User: The target is a TetR family transcriptional regulator from Actinomycetes, possibly a single domain: MEAILDAATTCLARDPDASINDIAKAAGVGRVTLYGHFESRAVLVAAVVARAMAEAEASLRGVDLTGDPAAALVRLIDASWQTTLRYGALVVAAEKSMPVADMAAAHDEPRERVRGLLEHGRAEGRFRTDLPVSWLVTTLHTVTHAAATSVYDGELAPDEAARAIAATMLGLLTPPGEVVPDVDILRGVG

The starting design is a 63-residue minibinder: SREGTERMFEGFMATLTARFLRKLGRRRRAGASDDELREYVDDFMDLSRILREAHRKELDENQ

Predicted starting complex, target first:
């Protein structure tokens, strides 16, 4: 049981399309043994998701919040990003368990908080006003998703992803002709 | 904790549901029949049931 779930977690994080055969091979078991534990791919994926949510919660709860509050916040953000990476892969894997899976581009809309922040920044002249705010919200989602994929593909280091997303968005959001702010200076870390 | 794990799972389901509703709307605009849309909804409800059952089992096994 645990070995199958471990193999499934690894396989689905790397490839949300991973088949029962792929997972069985990675776990060192036959298809019959795997189906003895999990009635279908959907049931197997659901078990992986359930365990991942419990593990993510435990990981975030275990973040040391003592000491310097700014350092604690960075630790919490770093842990949250790792949770985000696994989360995205598992959402796709769950969708692919439906008989008629639609592979249309993911369009998870940041909530009104992001839109409000961007509109506030535009009103103050901090962010560009020559593109629709809805497009800017979309680009943040797209950049975040691309970062997750790039980490999965080994093209971006996991510990650099949050900085990469922030730097990319500041470059995109800064009004044309103005100096792009430095992520490290905005973080207060040089 | 049980409450924190519930919150994580609720967030997962909210994300999954939002993506599903967008795809449902896209299928409708593309001309899918009422029966095709109903089948798609039924498939999602079944996936949701399977996910919620696994979540509940995980919580019970961690007591």

Where does it sit?

Model: Its two helices lie across a largely hydrophobic helical surface, including the target's V49, M53, Y87 and V91. The target's acidic E57 and E95 border this patch, and a loop carrying M98 lies alongside. All structures and binding outcomes here are computational estimates, and none has been measured. Each trial is compared with the reference, the best design so far.

User: What do R22K and R26K do in the binder's first helix?

Model: Predicted affinity is about the same, so neither edit is kept. Both swaps preserve the positive charge, and neither position has a steady contact with the target before or after.

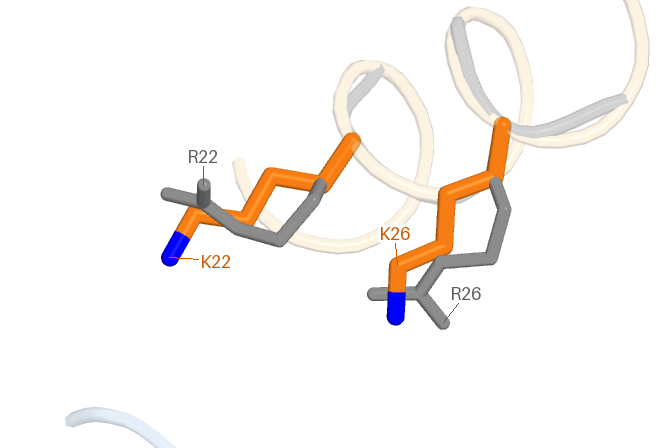
R22K and R26K, with no target residue near enough to draw; close-ups show old side chains in gray, new ones in orange and target residues in blue. Dashes in these pictures mark polar contacts in a single prediction; the text counts only contacts that most of the models share.

User: And F44V, in the second helix?

Model: It lowers predicted affinity and is dropped. The binder's F44 rests against the target's M98, whereas valine only grazes it. The shorter side chain probably leaves that hydrophobic methionine less well covered.

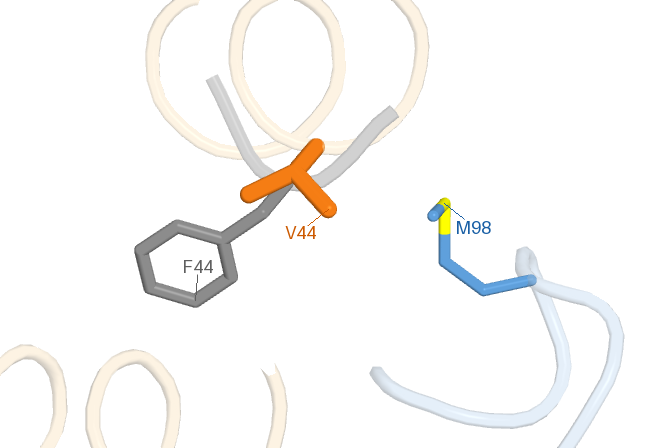
F44V beside the target's M98.

User: What about A30S, in the first helix?

Model: Predicted affinity is essentially unchanged, and the reference stands. Neither alanine nor serine engages the target here.

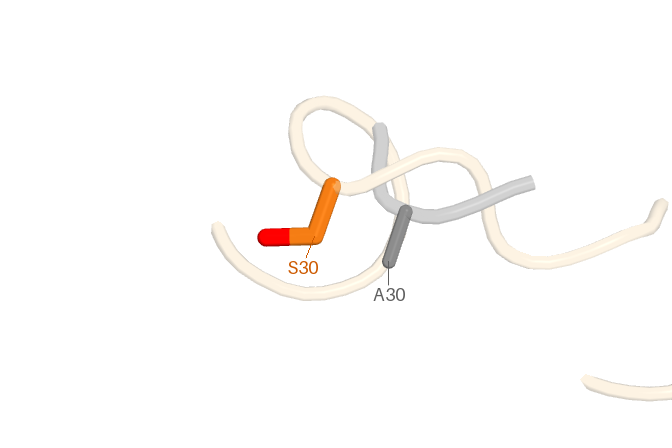
A30S, with no target residue close enough to draw.

User: How do D43S and E58Y fare together?

Model: Predicted affinity is higher, making this the reference. Like the glutamate, Y58 lies against the target's A50 and R51, but it also reaches A54, and its ring may cover these small alanines better. Binder position 43 sheds its charge and trades the target's P99 for V100. Elsewhere, the binder's T5 meets the target's M53, and its R27 hydrogen-bonds to the target's A101 backbone. Neither edit can be credited alone.

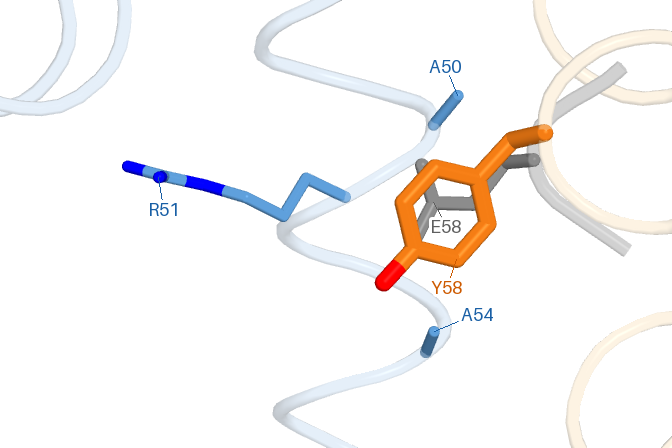
E58Y with the target's A50, R51 and A54.

User: What if that serine changes again, with S43I?

Model: Predicted affinity is much lower, so serine stays. Isoleucine contacts the target's M98 instead of V100. The binder's R19 gains contacts with the target's D102 and M103, but its S1 loses a hydrogen bond to E57, and its R27 lets go of A101 and D102. A bulky, branched side chain may fit poorly beside the loop and disturb the wider interface.

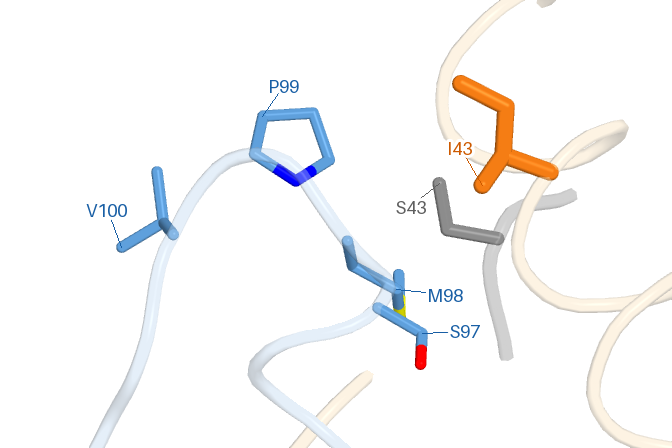
S43I beside the target's S97, M98, P99 and V100.

User: And R19M with S43L?

Model: The pair gives far lower predicted affinity and is discarded. In the reference, the binder's R19 leans on the target's V91 and forms a salt bridge with E95, while its S43 touches V100. The variant cannot be placed reliably, so its contacts are unknown. Methionine cannot form a salt bridge, and leucine again adds bulk by the loop; either could contribute.

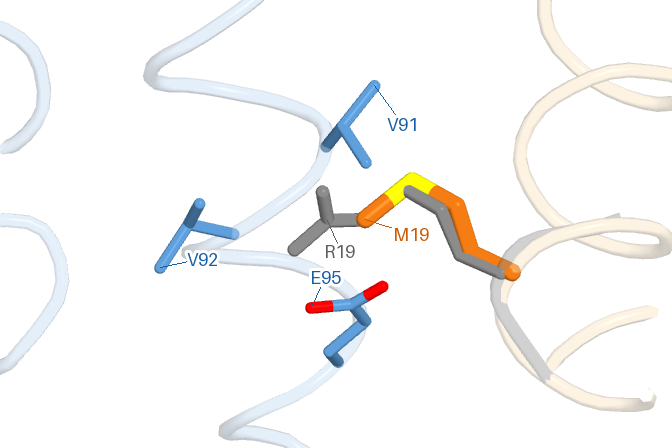
R19M, with the variant laid onto the earlier design's pose, near the target's V91, V92 and E95.

User: What happens with L47D, in the second helix?

Model: Predicted affinity is far lower, and leucine is retained. The binder's L47 nestles against the target's A94 and M98, while the aspartate variant has no dependable pose. Burying a charge against these nonpolar residues, near the target's acidic E95, is probably costly.

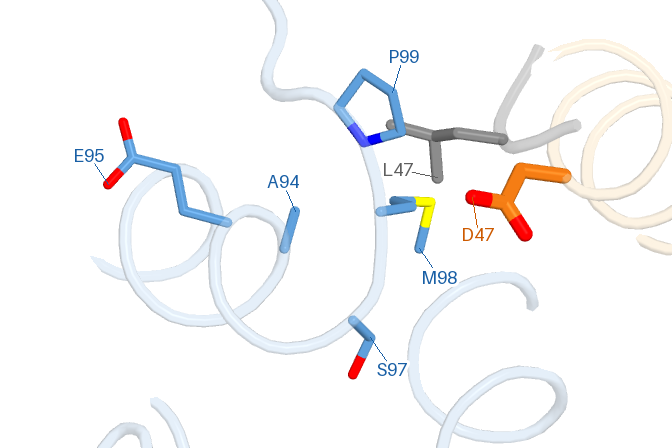
L47D with the target's A94, E95, S97, M98 and P99.

User: How about H55L, further along that helix?

Model: There is no clear change in predicted affinity, so it is not adopted. Leucine makes fuller contact with the target's A50, which histidine only brushes. Elsewhere, the binder's R27 loses its salt bridge to the target's D102.

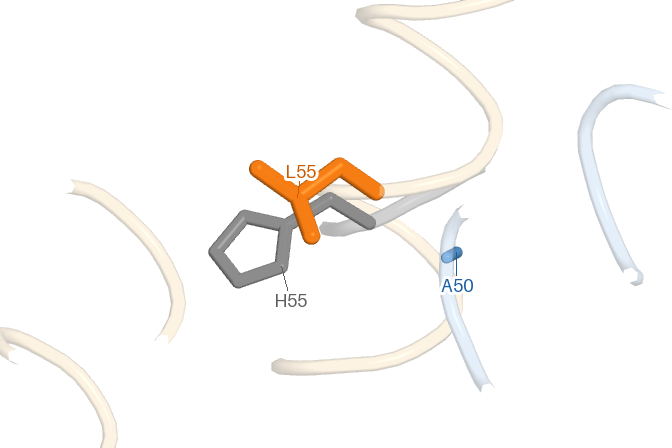
H55L beside the target's A50.

User: What comes of R27M with E39R?

Model: Predicted affinity is higher, and both edits enter the reference. The binder's R27 bonds to the target's A101 backbone and D102; methionine gives that up to lie against the target's M103. At binder position 39, glutamate touches the target's V100, but arginine has no lasting contact. Hydrophobic packing may serve better than exposed polar bonds here, though the charge reversal could also matter.

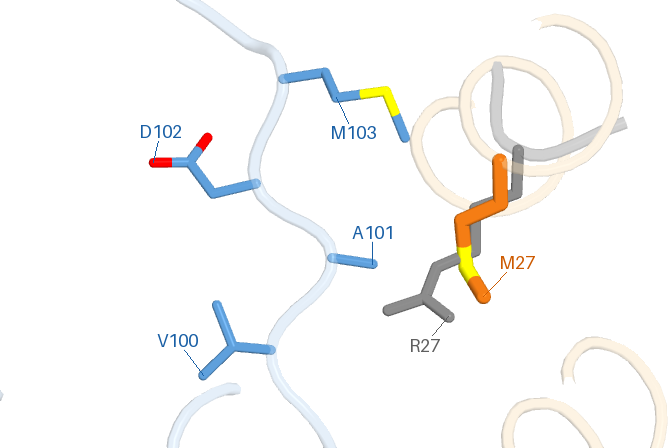
R27M with the target's V100, A101, D102 and M103.

User: Does H55L behave differently on this reference?

Model: Predicted affinity again stays level, and histidine remains. Leucine improves on histidine's glancing contact with the target's A50, and the binder's F9 picks up the target's V49. Added contact evidently need not improve the prediction.

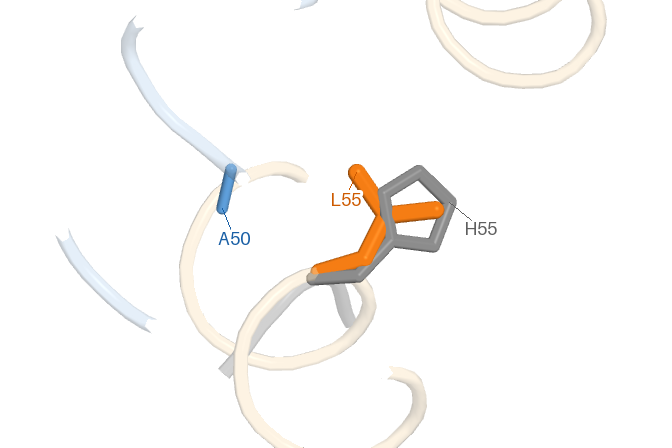
H55L next to the target's A50.

User: And A30S on this reference?

Model: This time predicted affinity is higher, and the edit is carried forward. Position 30 still has no steady target contact, so it offers no direct explanation. Elsewhere, the binder's M27 and Y40 gain the target's A104, and its E36 gains M103, while its T15 loses packing against Y87. Any benefit seems indirect and dependent on the surrounding sequence.

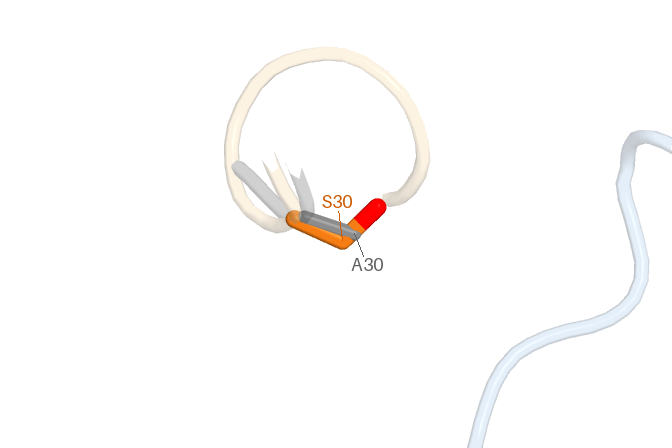
A30S, with the old binder laid onto the new pose and no target residue close enough to draw.

User: What about M8F and K23T, both in the first helix?

Model: Together they lower predicted affinity and are set aside. Phenylalanine keeps methionine's contacts with the target's M53, A56, E57 and L60. Threonine loses lysine's salt bridge to the target's E95 and only skims A104 and D108, while the binder's R26 gains contact with the target's E109. The missing salt bridge is a plausible cause, but a poorer fit of the rigid ring cannot be excluded.

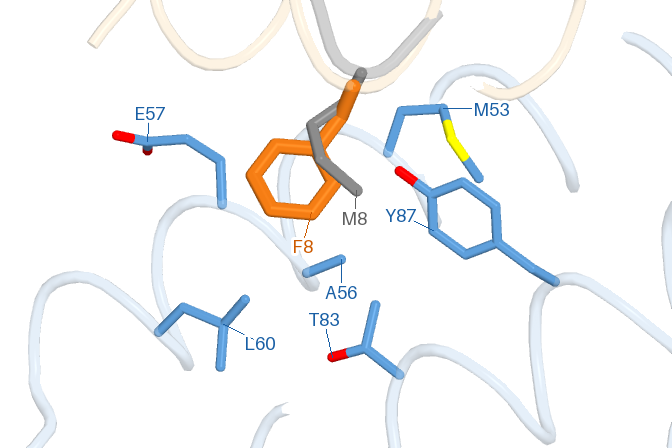
M8F among the target's M53, A56, E57, L60, T83 and Y87.

User: How does F12L with E36D turn out?

Model: Predicted affinity is much lower, leaving the reference unchanged. The binder's F12 sits among the target's V49, M53, Y87, L90 and V91, with a backbone hydrogen bond to Y87, and its E36 touches M103. The variant's placement is too uncertain to give new contacts. Leucine may underfill the hydrophobic patch, although the shorter acid at 36 could share the blame.

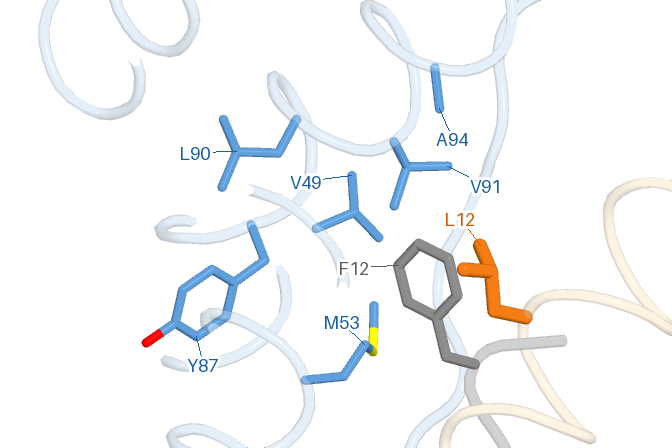
F12L with the target's V49, M53, Y87, L90, V91 and A94.

User: And M8L with M27R?

Model: With these, predicted affinity is lower, so both methionines stay. L8 keeps the target's A56 and E57 but loses M53 and L60, perhaps for lack of methionine's reach. R27 exchanges packing against the target's A104 for a hydrogen bond to the A101 backbone. The binder's E36 and Y40 also lose the target's M103 and A104, respectively. The effects of the two edits cannot be separated.

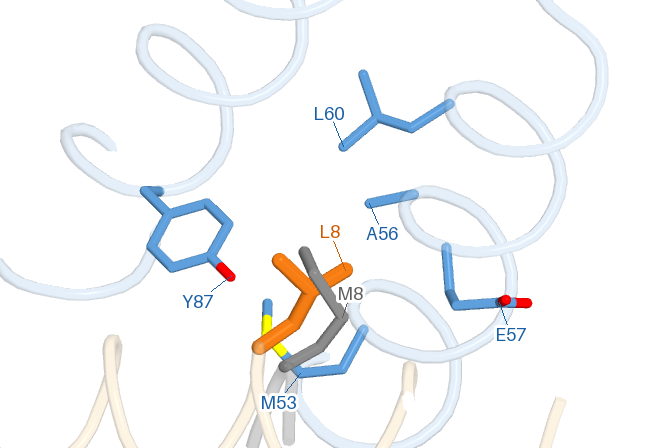
M8L with the target's M53, A56, E57, L60 and Y87.

User: What do R19L and Y40A do?

Model: Predicted affinity is far lower, and neither is kept. The binder shifts, and L19 meets the target's M98 and D102, abandoning arginine's contact with V91 and salt bridge to E95. Alanine holds none of tyrosine's contacts with the target's M98, V100 and A104. The binder's T15 and R22 find new partners, but its M27, E36 and S43 lose contacts. Removing both a charge pair and a broad ring probably loosens this end of the interface.

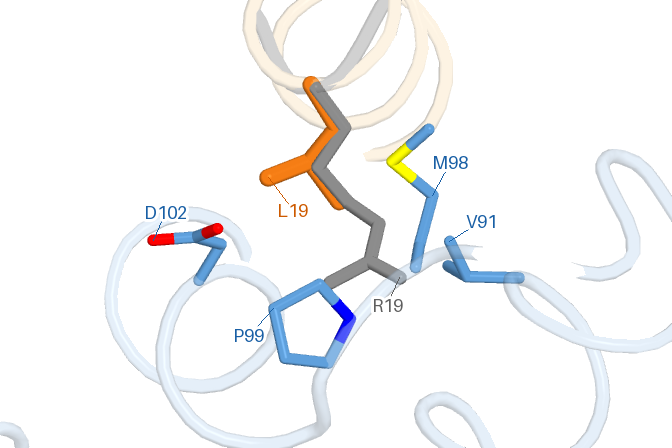
R19L, with the old binder laid onto the new pose, near the target's V91, M98, P99 and D102.

User: Which design is best overall?

Model: The one carrying R27M, A30S, E39R, D43S and E58Y. Its predicted affinity is far higher than the starting design's, and its interface is modelled with confidence: SREGTERMFEGFMATLTARFLRKLGRMRRSGASDDELRRYVDSFMDLSRILREAHRKYLDENQ

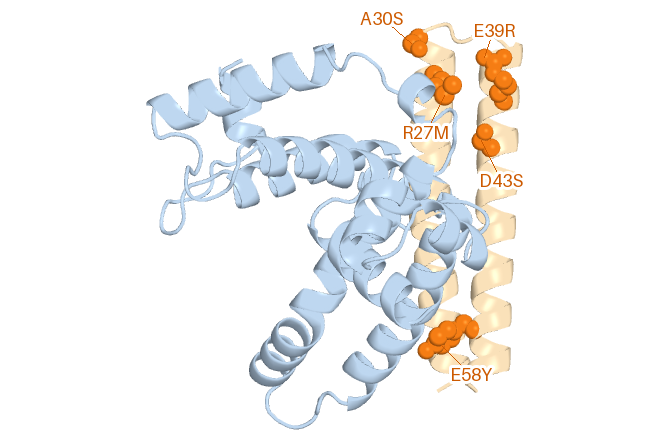
The whole final complex, with the target in pale blue, the binder in pale orange and side chains that differ from the start as orange spheres.

User: So what does this target want from a binder?

Model: The predictions favor broad hydrophobic coverage with complementary charge at its edge. Single edits support a large nonpolar side chain at binder position 44 against the target's M98, leucine at 47 against A94 and M98, and a small residue at 43 beside the loop. Serine at 30 helps only in the later sequence.

Paired edits suggest, less firmly, phenylalanine at binder position 12 in the patch around the target's Y87, flexible methionine at 8 across M53 and L60, and long positive side chains at 19 and 23 for E95. They also favor methionine at 27 and tyrosine at 40 near the target's A104, and tyrosine at 58 over its A50, R51 and A54.

The changes to avoid are a negative charge at binder position 47, bulk at 43, shrinking the aromatics at 12, 40 or 44, and removing the positive charges that face the target's E95.